Researcher: The binder covers a mostly loop-built surface of glutathione peroxidase, with exposed aromatic rings, a cysteine and a lysine.

Target: MSSIYEFSANDLTGNVVHFKGFEGKVLLIVNTASKCGFTPQFAGLQELHTKYHDKGLVVIGFPCNQFGAQEPHEGAEIGEFCQKNYGVDFLMMDKVDVNGDHAHPIFDFLKHEQGGILTDAIKWNFTKFLVGRDGKVLDRYAPTTKPQDLEKDIEAALA

Starting minibinder: DLLEMYNNLSPDGKEIFLIIYYAVAGEAEMYGLDLDEVERMFEEDIRIHFKMAKNEEEREEVRKVAKALRKLQKELRKANQ

Modelled complex:
């Protein structure tokens, strides 16, 4: 069985981030978009980062253009948009696919560990996965679940 | 009626309905969209979910979601006349 710590991804500047470096941290992994009706959730995600980062939470955004082509920006533009409009300073990765033959291996892993009722496919922007300190994928949350609604689960995972 | 149509959706269908509804509502609020623009967005999002369906069971569920969202649109237009 694979572990999330076997994977890596590129950040917005092209640097490789090895997930092994997150061992012992709680991860909140979210596929994001800059031009979606759920995009205001960036502010709530930043609030979680601000509140829980010193306690071991790492919020990680993966921009994705697969749902309505709502992530038209590239690289540094994505980071600039998120910081300027929502004050985001949590980790943002380079743009990826999350479904289909070219999905990033991390999302294939997450979907396999926490699938949906009929299918494991990601359904829209701002789907969320919570990963425990030992790398176990604890839960998956629909786009309609607001970041503040995750606080109890995050606190339990951090305990 | 709309409530009955929604209640007859599967759990995945209900999730898709709510995703489309709240994503469109959020954009309408951010950009001040009128009912024609909202309708166009509902139809585009329905089309995207239909294309994502991998088998006939999933496609049929998206058809049910589409029918419910179109009923909602008719009710919204009636309420605004």
């Amino acid at each position: 069985m694979s572990s999330i710590y076997e994977f890596s991804a590129n950040d917005l500047t092209g640097n490789v981030v090895h997930f092994k470096g997150f061992e012992g941290k709680v991860l909140l992994i979210v596929n994001t978009a800059s031009k979606c009706g759920f995009t205001p959730q960036f502010a709530g995600l930043q609030e979680l980062h601000t509140k829980y980062h010193d306690k071991g939470l790492v919020v990680i955004g993966f921009p994705c253009n697969q749902f309505g082509a709502q992530e038209p920006h590239e690289g540094a533009e994505i980071g600039e948009f998120c910081q300027k409009n929502y004050g985001v300073d949590f980790l943002m990765m380079d743009k990826v696919d999350v479904n289909g033959d070219h999905a990033h291996p991390i999302f294939d892993f997450l979907k396999h560990e926490q699938g949906g009722i009929l299918t494991d496919a990601i359904k829209w922007n701002f789907t969320k996965f919570l990963v425990g300190r030992d790398g176990k994928v604890l839960d998956r949350y629909a786009p309609t679940t607001k970041p503040q609604d995750l606080e109890k689960d995050i606190e339990a995972a951090l305990a | 009626d709309l409530l009955e149509m929604y209640n007859n959706l599967s759990p995945d269908g209900k999730e898709i309905f709510l995703i489309i509804y709240y994503a469109v509502a959020g954009e309408a609020e951010m950009y001040g969209l009128d009912l024609d623009e909202v309708e166009r967005m509902f139809e585009e999002d329905i089309r995207i979910h239909f294309k994502m369906a991998k088998n006939e069971e999933e496609r049929e569920e998206v058809r049910k979601v589409a029918k419910a969202l179109r009923k909602l649109q008719k009710e919204l237009r009636k309420a605004n006349q």

Modeller: The binder's second and third helices form most of the interface. Every structure and outcome here comes from a prediction model, with nothing measured in a lab.

Researcher: What happens with M to F at position 30, E to D at 57 and E to D at 58?

Modeller: The predicted effect is strongly negative. The binder's M30 rests on target P40, while both glutamates only graze the target. The variant has no reliable placement, and the mutations share the blame.

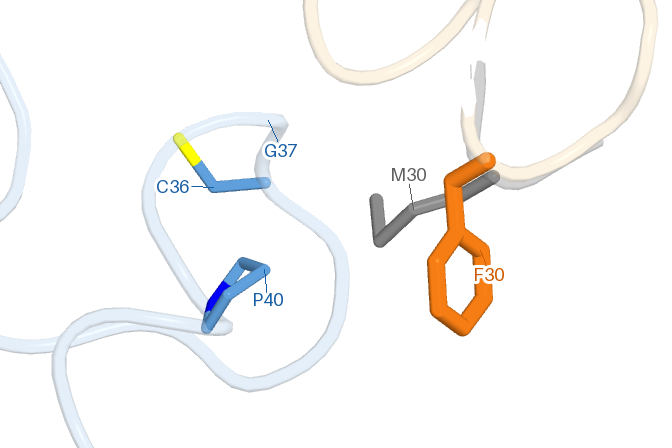
M to F at 30 overlaid near target G37 and P40, with the old side chain gray, the new orange and target residues blue. These views use one predicted model apiece and draw its polar contacts as dashes; some don't hold up in repeat predictions, and the text doesn't count them.

Researcher: And H to Q at position 49?

Modeller: That is predicted to diminish binding sharply. The binder's H49 lies against target K123 and W124. Glutamine leaves the docking uncertain, perhaps because it lacks histidine's ring.

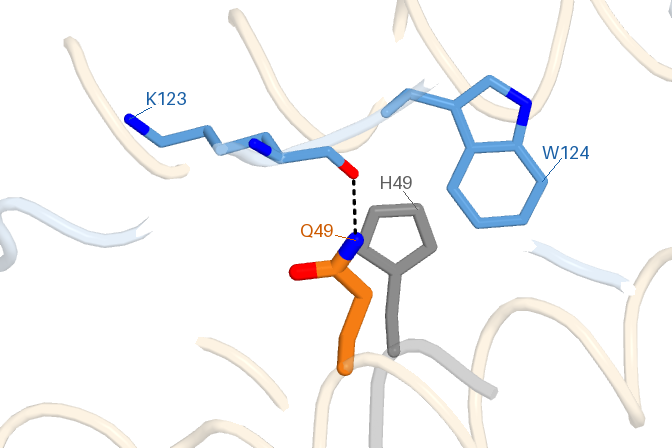
H to Q at 49, with target K123 and W124.

Researcher: What about A to M at position 23, H to W at 49 and M to F at 52?

Modeller: This design is computed to be very unfavorable, with no settled pose. The original residues touch target F38, K123 and W124, and F67, respectively. All three grow, so crowding is plausible.

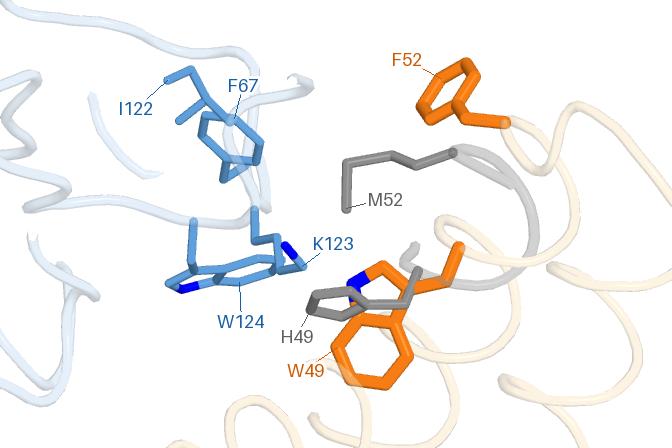
H to W at 49 and M to F at 52 overlaid near target F67, K123 and W124.

Researcher: D to L at position 12, E to K at 15 and L to A at 18?

Modeller: Predicted binding diminishes greatly. The binder's D12 and E15 both form salt bridges with target K123, while L18 skims target T144. Losing both acids and adding a positive charge may explain why no dependable complex emerges.

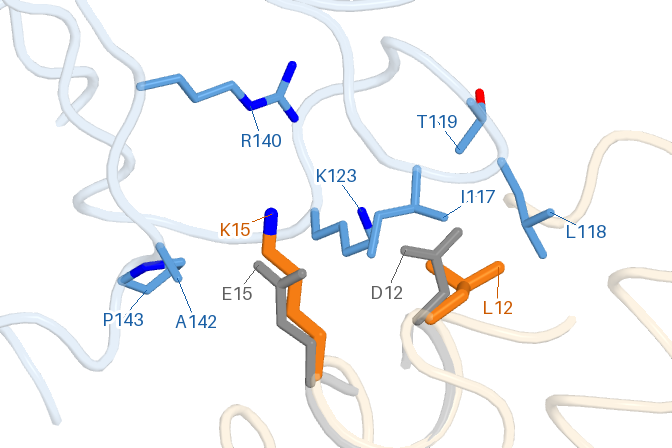
D to L at 12 and E to K at 15 overlaid near target L118, K123 and A142.

Researcher: How about D to Q at position 12, I to K at 16 and M to V at 30?

Modeller: The predicted effect is heavily negative, and the pose is unresolved. The binder's I16 leans on target K123, so a lysine there could repel it just as D12's charge disappears. Valine also shortens the reach toward target P40.

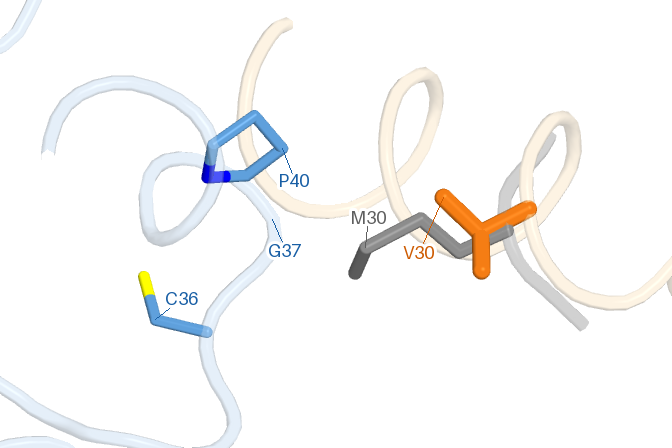
M to V at 30 overlaid near target G37 and P40.

Researcher: E to M at position 15, K to R at 54 and E to L at 58?

Modeller: Together they are computed to be highly unfavorable. The binder's K54 and E58 only brush the target, so I suspect the loss of E15's salt bridge to target K123, though there is no trustworthy structure to check.

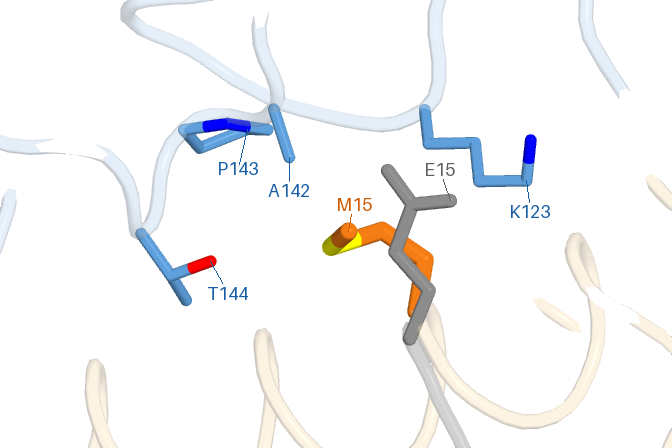
E to M at 15 overlaid near target K123 and A142.

Researcher: Y to M at position 22, E to M at 27 and K to R at 64?

Modeller: This is predicted to boost binding and becomes the best design so far, carrying all three forward. The binder's M22 keeps tyrosine's contact with target F38 and adds T144. Its M27 gives up a hydrogen bond to target Q70 but lies along G37 as well as C36. Position 64 makes no lasting contact either way. Flexible methionines may fit this surface well, but no mutation is isolated.

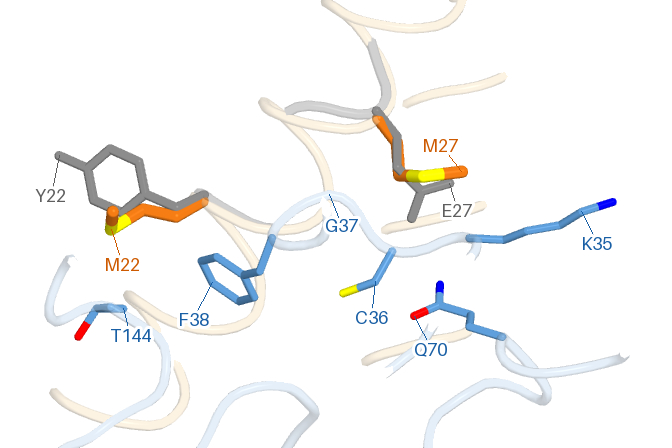
Y to M at 22 and E to M at 27, with target C36, G37, F38, Q70 and T144.

Researcher: From that design, E to P at position 58?

Modeller: The predicted effect is severely negative, with no credible docking. The binder's E58 hardly meets target T119, so contacts explain little. Proline may disturb the binder's fourth helix.

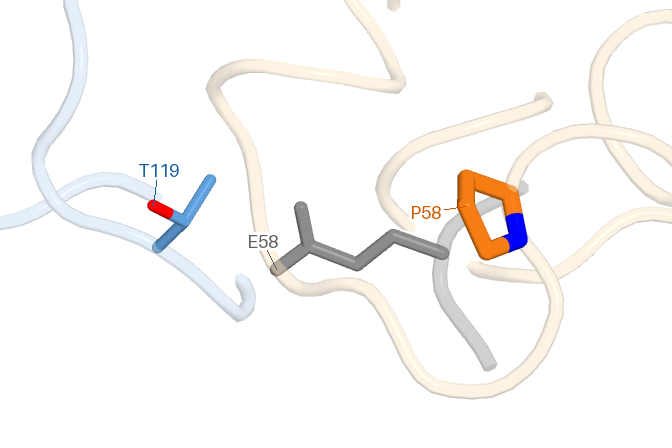
E to P at 58 overlaid near target T119.

Researcher: S to A at position 10, I to A at 19 and I to R at 48?

Modeller: They are predicted to diminish binding greatly, leaving the pose undefined. The binder's S10 is peripheral, but I19 nestles among target K123, W124 and P143, and I48 also meets W124. Shrinking one and charging the other probably strips hydrophobic cover from that tryptophan.

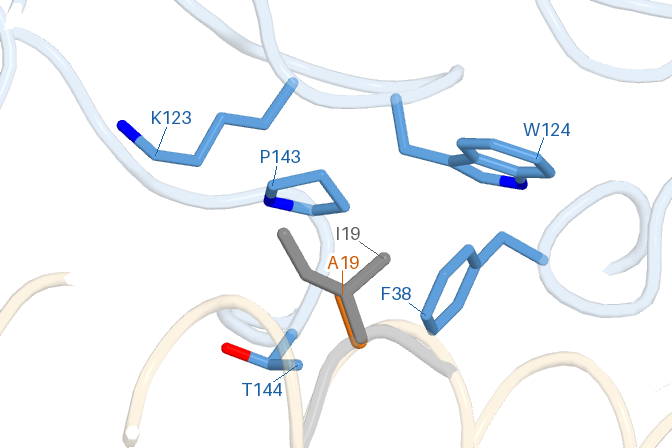
I to A at 19 overlaid near target K123, W124 and P143.

Researcher: What does M to F at position 30 do alone?

Modeller: It is computed to be very unfavorable. Methionine sits on target G37 and P40, whereas phenylalanine leaves both and just grazes target Y86. The binder's E15 also loses target A142. The rigid ring seems unable to settle where methionine does.

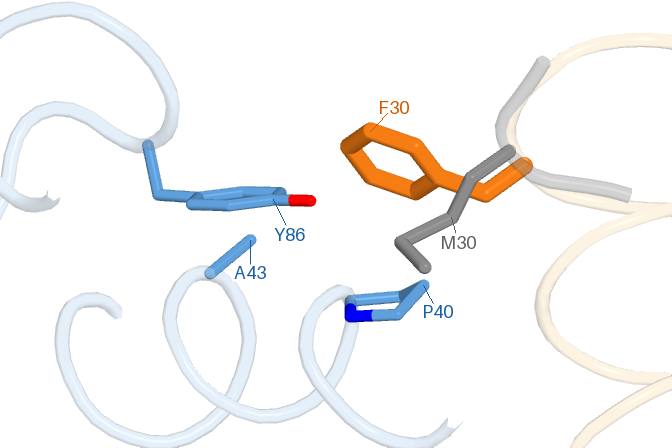
M to F at 30, with the old binder overlaid on the new pose, near target P40 and Y86.

Researcher: E to R at position 15, D to V at 45 and M to K at 52?

Modeller: The predicted effect is strongly negative, with no convincing complex. Arginine replaces an acid paired with target K123, valine alters a contact with target W124, and lysine brings charge toward target F67. Any could be responsible.

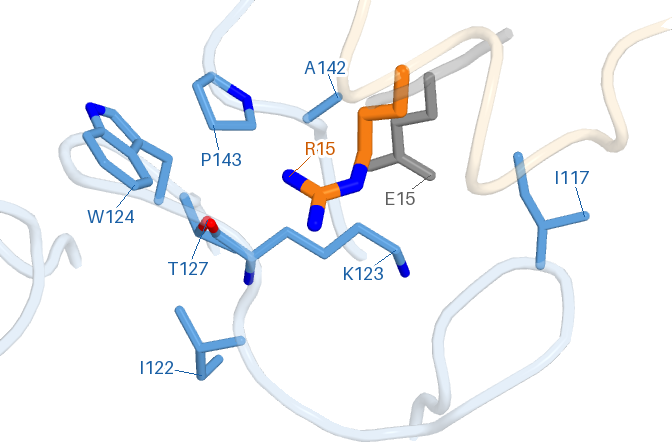
E to R at 15 overlaid near target K123 and A142.

Researcher: Just D to K at position 12?

Modeller: Predicted binding diminishes steeply. The binder's D12 touches target L118 and pairs with K123. Reversing its charge likely turns attraction into repulsion, and no stable placement is found.

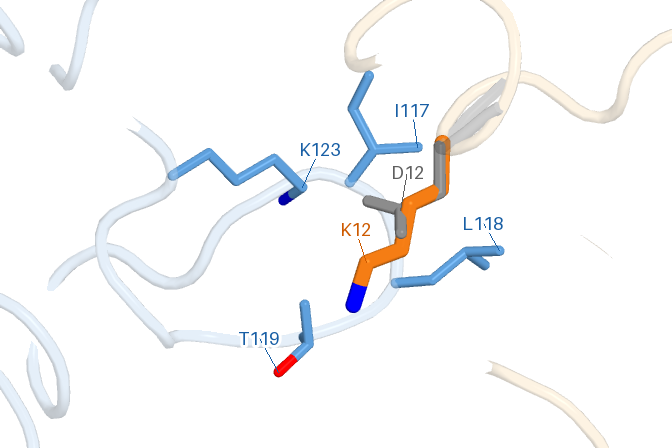
D to K at 12 overlaid near target L118 and K123.

Researcher: D to E at position 45?

Modeller: That is computed to be highly unfavorable, and the pose becomes uncertain. The binder's D45 sits against target W124. The charge is unchanged, so the extra length may be the problem.

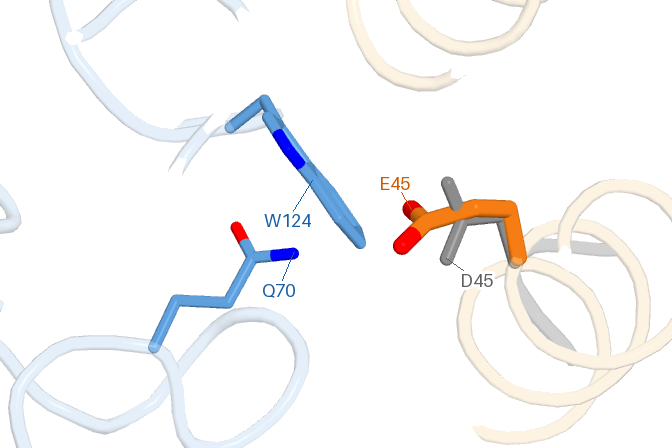
D to E at 45 overlaid near target Q70 and W124.

Researcher: I to L at position 19, M to D at 30 and D to Y at 45?

Modeller: The predicted effect is again far into the negative, without a reliable pose. Two mutations reshape contacts with target W124, and aspartate puts charge where methionine covers target G37 and P40. Their effects cannot be separated.

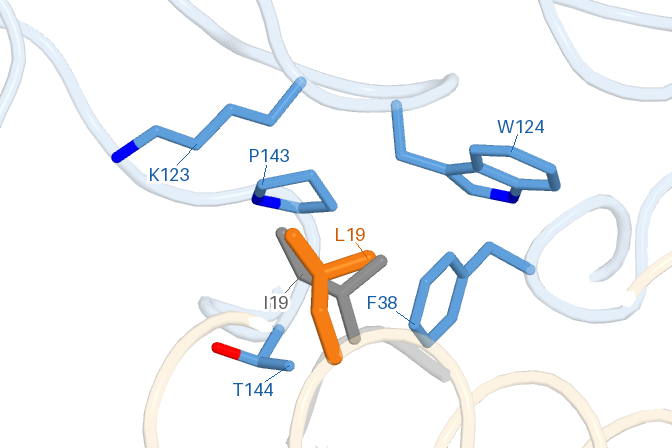
I to L at 19, with target K123, W124 and P143.

Researcher: H to N at position 49?

Modeller: It is predicted to diminish binding greatly, with docking unresolved. Like glutamine, and tryptophan in combination, asparagine fails to replace histidine against target K123 and W124. A compact ring may be what fits.

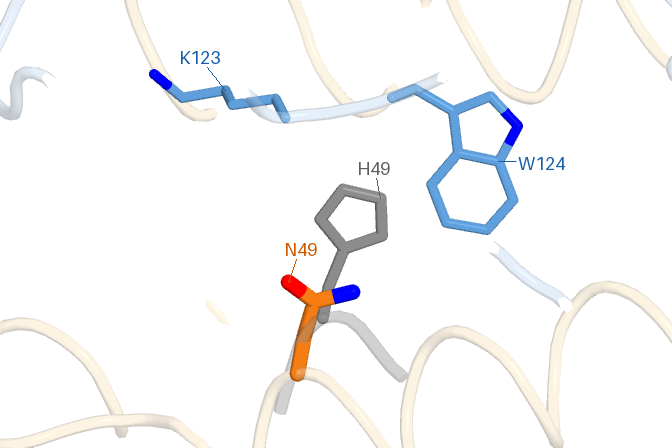
H to N at 49 overlaid near target K123 and W124.

Researcher: A to V at position 23?

Modeller: Valine is computed to be very unfavorable and gives no dependable pose. The binder's A23 rests on target F38, where a branched, nonpolar side chain may fit badly.

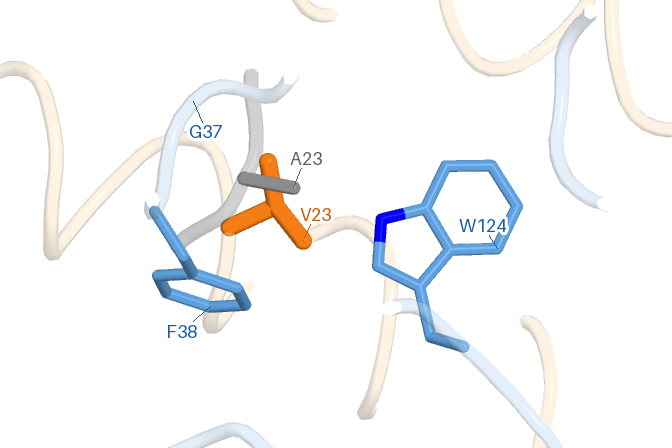
A to V at 23, with target G37, F38 and W124.

Researcher: A to D at position 23?

Modeller: The predicted effect is positive, making this the best design so far. Aspartate trades alanine's contact with target F38 for one with W124, and hydrogen bonds to target Q70 and the G37 backbone. The binder's M27 also gains target K35, while its P11, D12 and E15 lose packing against target I117, L118 and K123, respectively. The site apparently accepts a larger residue if it satisfies those polar groups, which valine and methionine cannot.

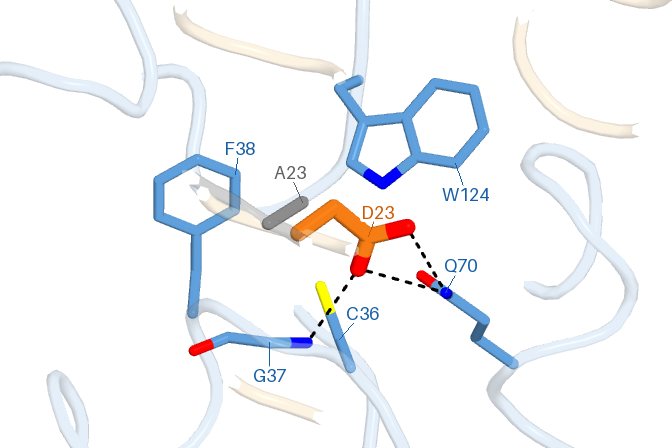
A to D at 23, with target G37, F38, Q70 and W124.

Researcher: From there, D to A at position 23, V to P at 24 and M to E at 27?

Modeller: That is predicted to diminish binding substantially. Alanine returns to target F38, and the binder's E27 takes over the hydrogen bonds to target G37 and Q70 but loses K35. The binder's P11 and D12 regain contacts around target I117, L118 and K123. Position 24 has no persistent contact, yet proline could strain the second helix, so the reversions may not be the whole cause.

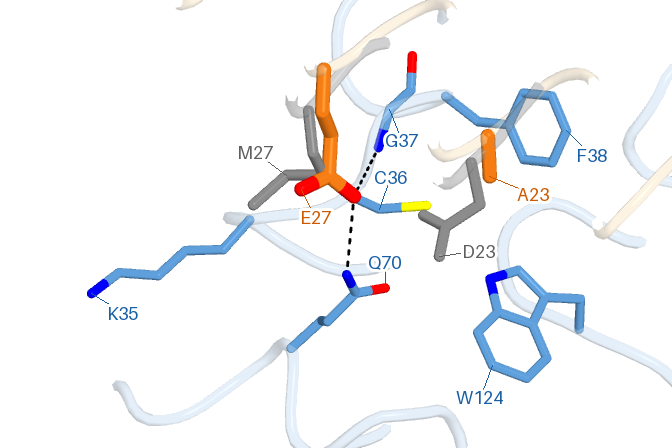
D to A at 23 and M to E at 27, with target K35, G37, F38 and Q70.

Researcher: Which design is best overall, and what does this target want?

Modeller: The one carrying M22, D23, M27 and R64, with a confidently modelled interface and far better predicted binding than the start.

Final sequence: DLLEMYNNLSPDGKEIFLIIYMDVAGMAEMYGLDLDEVERMFEEDIRIHFKMAKNEEEREEVRRVAKALRKLQKELRKANQ

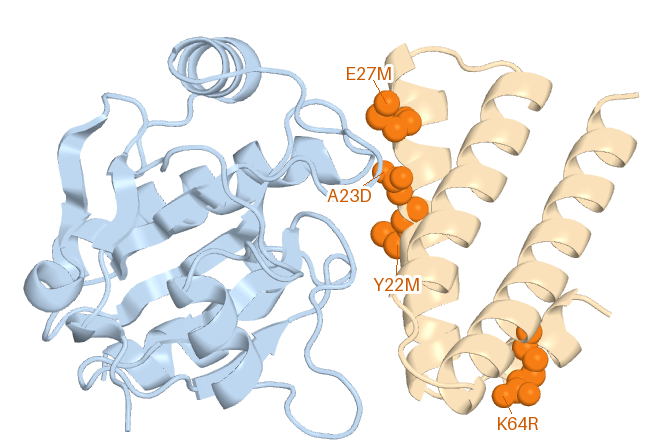
The final complex, with the target pale blue, the binder pale orange and mutated side chains as orange spheres.

Modeller: The predictions favor surrounding target W124 with the binder's I19, D45, I48 and H49, with I16 against target K123 and M52 against target F67. They favor aspartate at binder position 23 to hydrogen bond with target G37 and Q70, and flexible methionines at 22, 27 and 30 along the target's K35 to P40 stretch, although 22 and 27 are supported only in combination.

They also favor keeping the binder's D12 and E15 acidic, though their salt bridges to target K123 are not steady features of the final model. They disfavor positive charge near that lysine, valine at binder position 23, phenylalanine at 30, proline within helices, and even conservative mutations at 45 and 49.